# Reshaping a minibinder against an OB domain protein

## The starting interface

The starting design is a helical minibinder of 85 residues, lying across the strands and a nearby helix of an OB domain-containing protein from the flatworm Macrostomum lignano. Every structure and every effect on binding described here is computed, not measured.

Target sequence: MSHQFVHLKDLRPMQKNVNVHFIVLEVYDPTRTKDGNEVRNVSIADRTGRMTLALWNDHGRQVHPGDICRVLNGLTTVFKQEMTLNVGKNGELQKTGDFMMVFSEKPNLSEMTPDMLAKMQEMNAAKAAPQSGSGGAPSAGRARGGPSFSSGWGKT

Starting binder: DDFIFAAPGGSPEFYLRVFEKIISDPELLEEWKRNGYLFEFIANLAVYGEDGLNVLNKMEKLAKDPEAKRIIEKAKKLYEEYESQ

The predicted pose of the binder on its target:
Amino acid sequence: MSHQFVHLKDLRPMQKNVNVHFIVLEVYDPTRTKDGNEVRNVSIADRTGRMTLALWNDHGRQVHPGDICRVLNGLTTVFKQEMTLNVGKNGELQKTGDFMMVFSEKPNLSEMTPDMLAKMQEMNAAKAAPQSGSGGAPSAGRARGGPSFSSGWGKT
Amino acid sequence: DDFIFAAPGGSPEFYLRVFEKIISDPELLEEWKRNGYLFEFIANLAVYGEDGLNVLNKMEKLAKDPEAKRIIEKAKKLYEEYESQ
Repeated sequence: MSHQFVHLKDLRPMQKNVNVHFIVLEVYDPTRTKDGNEVRNVSIADRTGRMTLALWNDHGRQVHPGDICRVLNGLTTVFKQEMTLNVGKNGELQKTGDFMMVFSEKPNLSEMTPDMLAKMQEMNAAKAAPQSGSGGAPSAGRARGGPSFSSGWGKT
Repeated sequence: DDFIFAAPGGSPEFYLRVFEKIISDPELLEEWKRNGYLFEFIANLAVYGEDGLNVLNKMEKLAKDPEAKRIIEKAKKLYEEYESQ
């Protein structure tokens, strides 16, 4: 089955089965979890902007600035209103080159748009109307966003 | 422990461990409820397929807080919507 690739700007919160191609801009220092796992934030970009990719364990040790990579069957998650690309259990990270790729560092696509933020607030509200009505032909599949926080994991 | 609450990336099982810590700390649970972090955190599981649903079911058995229960139910509905597409 061929993969349908999209640009980073086309990603939406809480989306699965995404396929993207990008250049690695920066690999930040790892954070160690109490379970012995290691996560790195990685700044990635394509022609449409930059965003954060979270890489766990060996994936994070294998990428370097300037690498051109793709993620197949990835997923997006939200935390503290920051959207992050993830590889996931069923996804793959592959290096596809290290030649120059046209990219833009702006906008920061991990910052959710006002529309995405409003949709997250709507989804979180306790007052959702019943959705099982006879007019269910158009189901709402929507971006699930809230206000953006730093991808640096927040402070208490 | 700030690092343990970062988006966990590739493992729905890690979500469960973080959830267990959140529900055992009433002050932290209320902070996450107020800031919308609890919703974000739980709803992410909708995109992990059956493994995410299995974790949502485990969270449901552990949750005592009414808002956490509501959010878990919403996350299951999101999972169903995604699987029907």

The binder's fourth helix forms the centre of the interface. Its Glu40 hydrogen-bonds to the target backbone at Lys80 and Gln81, and its Asn44 to the backbone at Val78. Around them, binder Phe39, Ala43, Val47 and Tyr48 cover a largely nonpolar surface that includes target Met14, Leu75, Met120 and Met123. The binder's sixth helix runs from target Asn124 to Lys16, while Phe14 on its second helix rests against target Thr33 and Trp56.

Each round makes one or two substitutions in the parent, the best design so far, and is judged against it.

## The central helix and nearby loops

Round 1 combines P8I and E40W, and computed binding goes down sharply. Binder Ile8 gains packing and a backbone hydrogen bond with target Trp56. Binder Trp40 spreads from target Val78 through Gln81 and onto Met120, but gives up the glutamate's backbone hydrogen bonds, and the pose shifts. A bulky indole cannot accept hydrogen bonds as a carboxylate does, which may explain the loss, although either substitution could contribute.

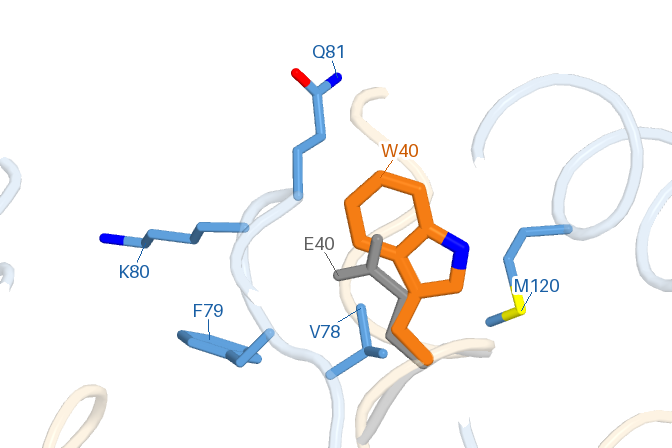
E40W beside target Val78 to Gln81 and Met120, with the old side chain in gray, the new one in orange and target residues in blue. Only one of the repeated predictions is pictured each time, with dashes for its possible hydrogen bonds; the text counts only contacts that most of the models share.

In round 2, G36L is predicted to be harmless but no improvement. The binder's loop glycine only grazes target Asn124, whereas leucine leans on target Gln121. The binder settles differently and picks up contacts elsewhere, yet these bring no net benefit and the parent stays.

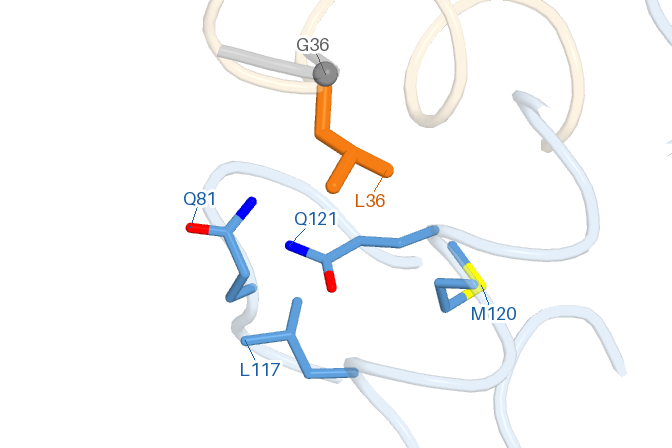
G36L with target Gln81, Leu117, Met120 and Gln121.

Round 3 pairs G9N with K74L and outperforms the parent in silico, so both are carried forward. Binder Gly9 brushes target Trp56 and Asn86, while Asn9 has no stable partner at this stage. Binder Leu74 trades the lysine's hydrogen bond to the backbone of target Met123 for a faint touch. These contacts do not explain the gain, and neither substitution can be credited alone.

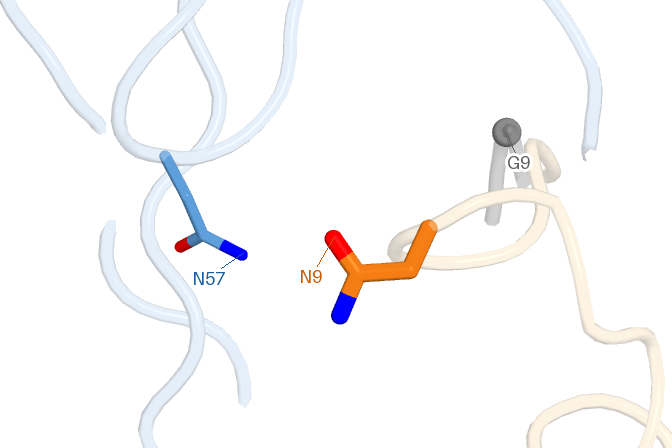
G9N near target Asn57.

## The Thr31 to Lys34 stretch and Trp56

With F3D and F5Y in round 4, the modelled interface improves, and this design becomes the parent. In the binder's first helix, Phe3 hardly reaches target Lys34. Asp3 sits against target Thr33 and Lys34 and hydrogen-bonds to the latter's backbone. A short, acidic side chain plausibly suits an accessible backbone beside a lysine. Binder position 5 has no lasting contact before or after, though the pairing leaves its share uncertain.

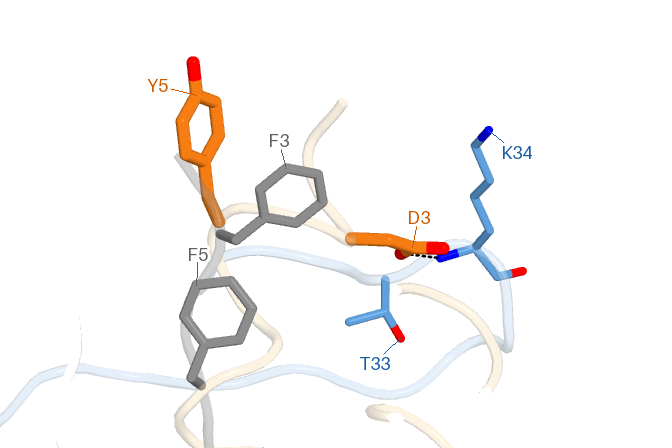
F3D and F5Y with target Thr33 and Lys34.

Round 5 tries S11P, and computed binding is essentially unchanged. Proline gives the binder's loop a contact with target Trp56 that serine lacks. Proline rings often sit well against aromatic faces, but this one brings no evident advantage and is not kept.

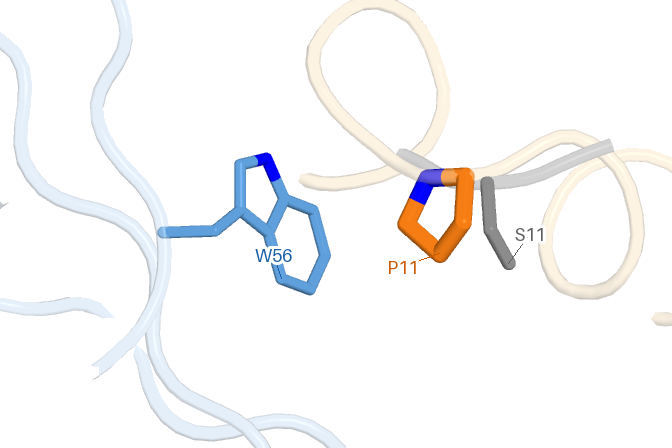
S11P beside target Trp56.

F14L, in round 6, is predicted to stabilize the complex and joins the parent. By this point binder Phe14 touches only target Thr33, whereas Leu14 reaches Trp56 as well. The first helix also engages more fully: binder Tyr5 meets target Thr31 and hydrogen-bonds to target Asn41, and binder Ala6 contacts target Trp56. The smaller hydrophobic side chain may let this whole region seat more closely.

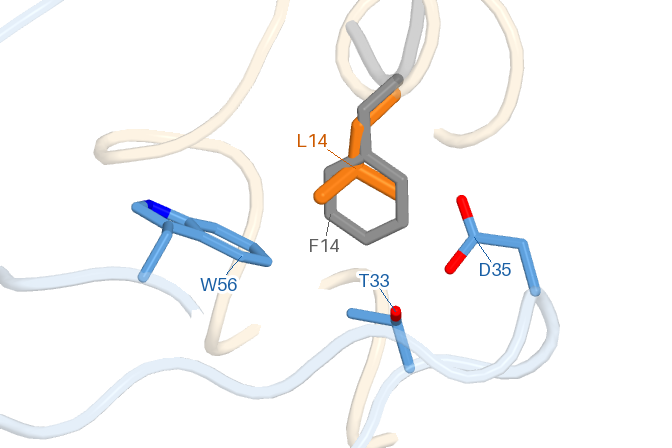
F14L among target Thr33, Asp35 and Trp56.

Round 7 brings Y5Q and N44H, which together underperform in silico and are dropped. Binder Gln5 hydrogen-bonds to target Thr31, replacing the tyrosine's packing there and its bond to target Asn41. Binder His44 keeps the bond to the backbone of target Val78 and adds packing against that residue and target Met14. The cost could lie at either site, and the added packing does not offset it.

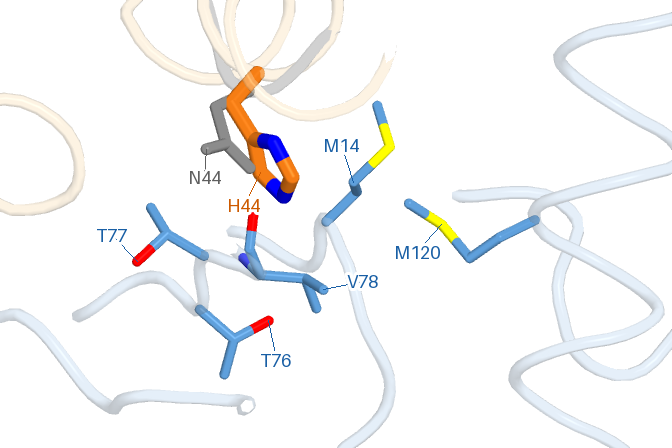
N44H with target Met14, Thr76, Thr77, Val78 and Met120.

In round 8, D3P alone is predicted to be harmful. Proline loses the aspartate's hold on target Thr33 and Lys34. The effect spreads, as binder Tyr5 leaves target Thr31 and Asn41 and binder Pro8 loses a backbone hydrogen bond to target Thr77. This suggests that Asp3, which stays, helps position the binder's whole N-terminal segment.

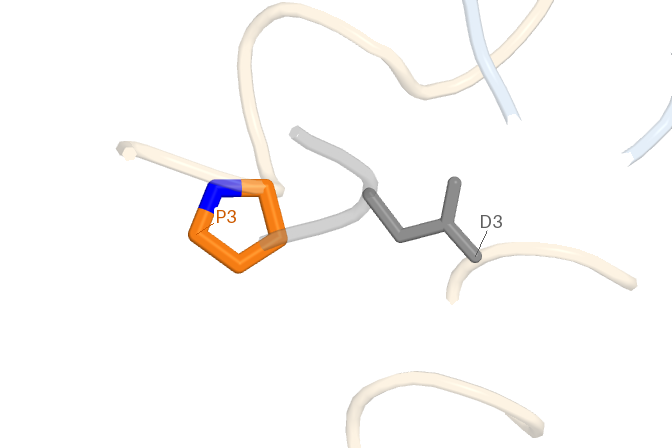
D3P, with no target residue near enough to be shown.

## Around Phe79 and Met14

Round 9 introduces P8Q and L78M. The modelled interface deteriorates, and neither is kept. Both binder positions retain their target partners, Thr77 and Phe79 for position 8 and Met123 and Phe149 for position 78. Elsewhere some contacts form, but binder Asn9 loses those it has by now made with target Thr77 and Thr84, and binder Asp3 slips off target Thr33. Removing a rigid proline may rearrange the loop, though the methionine could also be responsible.

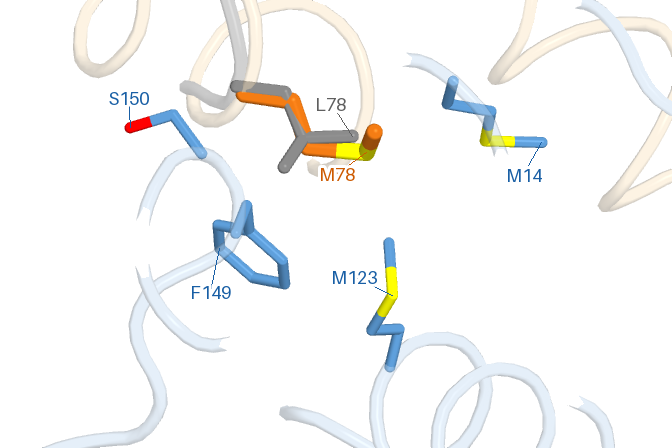
L78M among target Met14, Met123, Phe149 and Ser150.

D51E and Y82M leave computed binding about level in round 10, so the parent stands. Binder Glu51 preserves the salt bridge to target Lys89. Binder Met82 still lies against target Lys16 and replaces the tyrosine's hydrogen bond to the backbone of target Met14 with packing. Both sites appear to allow some variation when their partners remain engaged.

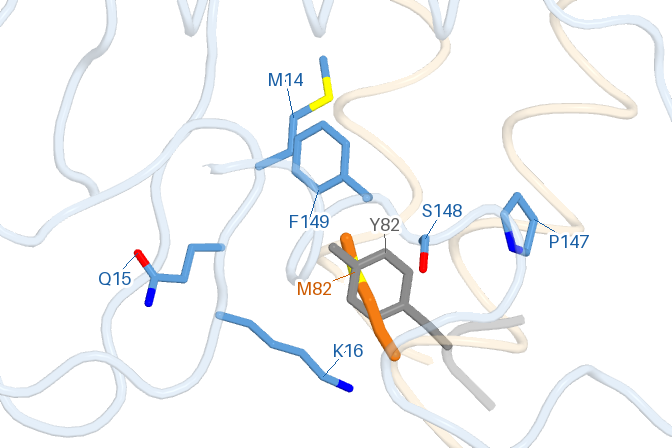
Y82M with target Met14 to Lys16 and Pro147 to Phe149.

Round 11 tests D3K with Y37N, a pair predicted to destabilize the complex severely. Binder Lys3 finds no stable contact, and binder Tyr5 and Ala6 lose their partners too. Repulsion from target Lys34 is a reasonable inference. Meanwhile binder Asn37 keeps target Phe79 but no longer reaches Lys80 as the tyrosine does, so the damage may be shared. Both are discarded.

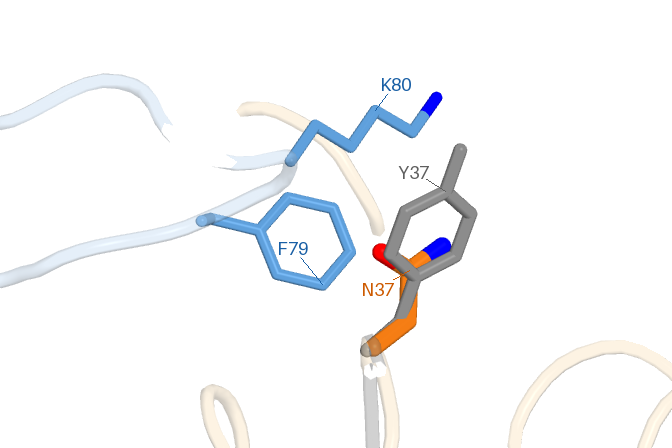
Y37N beside target Phe79 and Lys80.

## The binder's first helix and the wider interface

In round 12, Y5S and I71Q together are predicted to be neutral, and the parent is retained. Binder Ser5 loses the bond to target Asn41 and only skims target Thr31. Binder Gln71 hydrogen-bonds to target Asn124, which the isoleucine scarcely reaches. Either the tyrosine's contacts are dispensable or the new bond compensates for them.

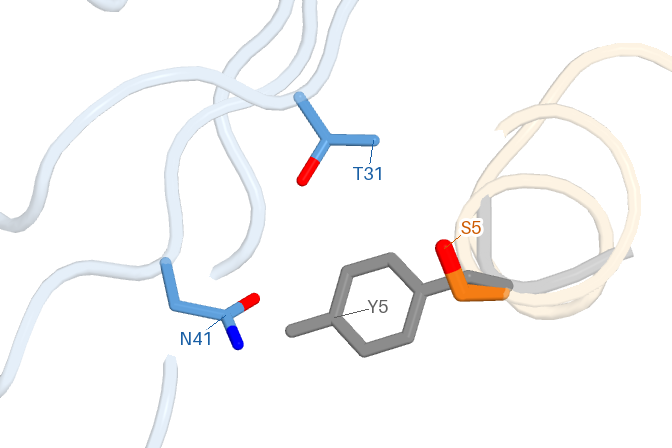
Y5S with target Thr31 and Asn41.

Round 13 combines D3Y and F41Y, and computed binding falls steeply, so neither is adopted. Binder Tyr3 still covers target Thr33 and Lys34 but lacks the backbone hydrogen bond. Binder Tyr41 meets target Phe79 just as phenylalanine does. Packing alone may be insufficient at position 3, although the added hydroxyl at position 41 could carry its own penalty.

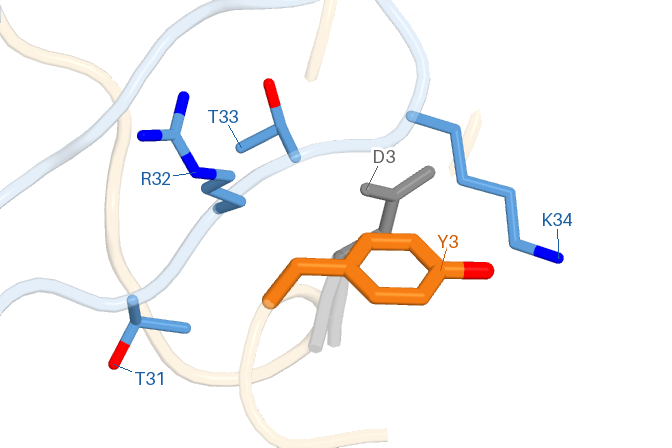
D3Y alongside target Thr31 to Lys34.

D3P returns in round 14, now with E67M, and the design underperforms the parent in silico. Binder Pro3 makes only glancing contact with target Thr31 to Thr33, and binder Met67 loses the glutamate's marginal touch on target Asn124. As in round 8, binder Tyr5 gives up its bond to target Asn41. The proline could account for the decline by itself, and the pair is set aside.

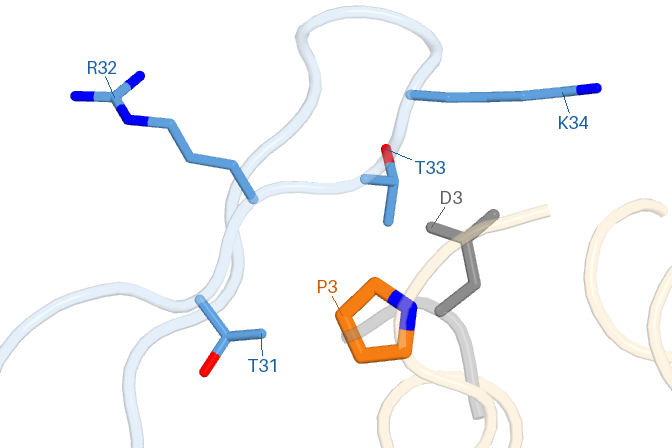
D3P near target Thr31, Arg32, Thr33 and Lys34.

Round 15 makes D3F and P8F, which are predicted to be harmful together and are not kept. Back at its starting identity, binder position 3 has no settled contact. Binder Phe8 retains the proline's interactions with target Thr77 and Phe79, but the latter now contacts binder Tyr5 and loses binder Trp32 and Tyr37. Both the missing aspartate and crowding among the aromatic rings are plausible causes.

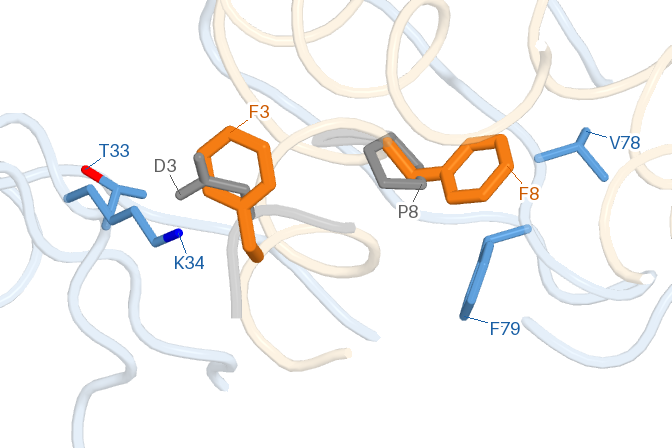
P8F and D3F with target Thr33, Lys34, Val78 and Phe79.

## Charged side chains across the interface

With R17Q and E40S in round 16, the modelled interface deteriorates greatly, and the parent stays. Binder Gln17 touches target Lys34 but forfeits the arginine's salt bridge to target Asp35. Binder Ser40 keeps only target Val78, apparently being too short to bond to the backbone at Lys80 and Gln81. Binder Asp3 also loses its hydrogen bond, so several polar links disappear at once and their costs cannot be separated.

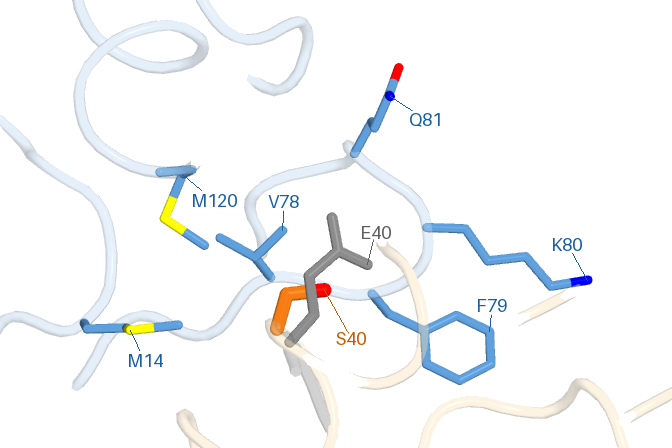
E40S with target Met14, Val78 to Gln81 and Met120.

Round 17 tries D2E, and computed binding holds steady. Either acidic side chain rests on target Thr31, though with glutamate the neighbouring binder Asp3 loses its packing on target Thr33. The extra length seems tolerated without being useful, and aspartate is retained.

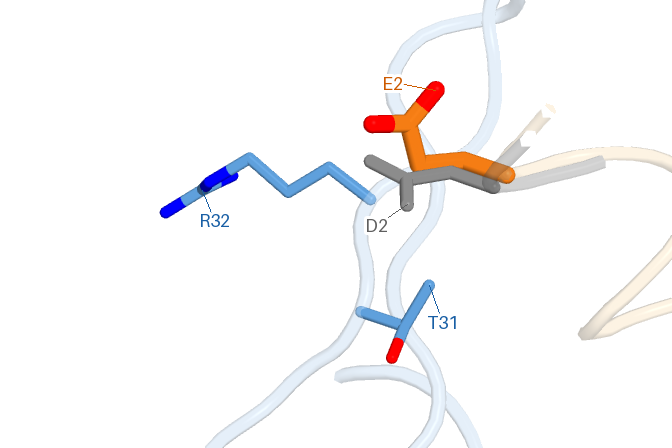
D2E beside target Thr31 and Arg32.

In round 18, Y37D and E40M are predicted to destabilize the complex and are rejected. Binder Asp37 keeps the tyrosine's partners and adds a salt bridge to target Lys80. Binder Met40 lies against target Val78 and Met120 without the glutamate's backbone hydrogen bonds. A likely reading is that the new charge pair cannot repay their loss.

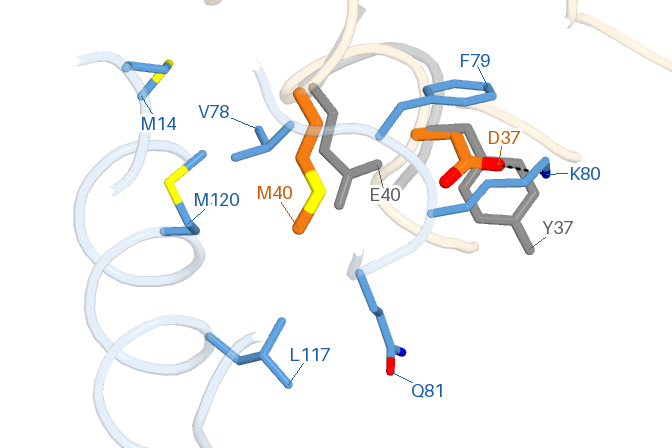
E40M and Y37D with target Met14, Val78 to Gln81, Leu117 and Met120.

## The whole interface

The best design is the one from round 6, carrying F3D, F5Y, G9N, F14L and K74L. It far outperforms the starting design in silico, and its interface is predicted with confidence.

Final binder: DDDIYAAPNGSPELYLRVFEKIISDPELLEEWKRNGYLFEFIANLAVYGEDGLNVLNKMEKLAKDPEAKRIIELAKKLYEEYESQ

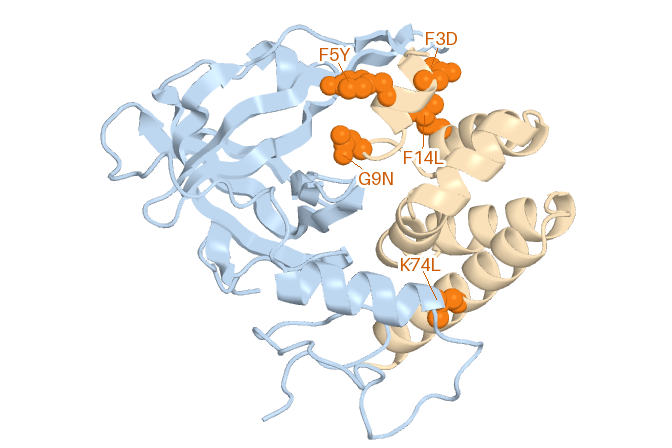
The final complex, with the target in pale blue, the binder in pale orange and side chains that differ from the start as orange spheres.

At the centre, the predictions favor polar side chains that bond to the target's backbone: binder Glu40 to target Lys80 and Gln81, and binder Asn44 to target Val78. Tryptophan, serine and methionine at position 40 all lose those bonds and accompany lower computed binding, though each comes with a second substitution. Hydrophobic packing surrounds this centre. Binder Pro8, Trp32, Tyr37 and Phe41 gather around target Phe79, while binder Phe39, Leu74 and Leu78 cover target Met123.

Toward target Thr33, Lys34 and Trp56, the predictions favor aspartate at binder position 3 and leucine over phenylalanine at position 14, the preferences supported by single substitutions. Binder Asn9 ends up hydrogen-bonded to target Trp56 and Thr77, and binder Arg17 pairs with target Asp35, although their individual worth is untested. Binder positions 2, 11 and 36 tolerate the changes tried, as do 51 and 82 together.

The modelled results argue against proline, lysine or an aromatic ring at binder position 3 and, more tentatively, against replacing binder Pro8. Above all, they discourage giving up the backbone hydrogen bonds made by binder Asp3 and Glu40 in exchange for bulk or extra packing.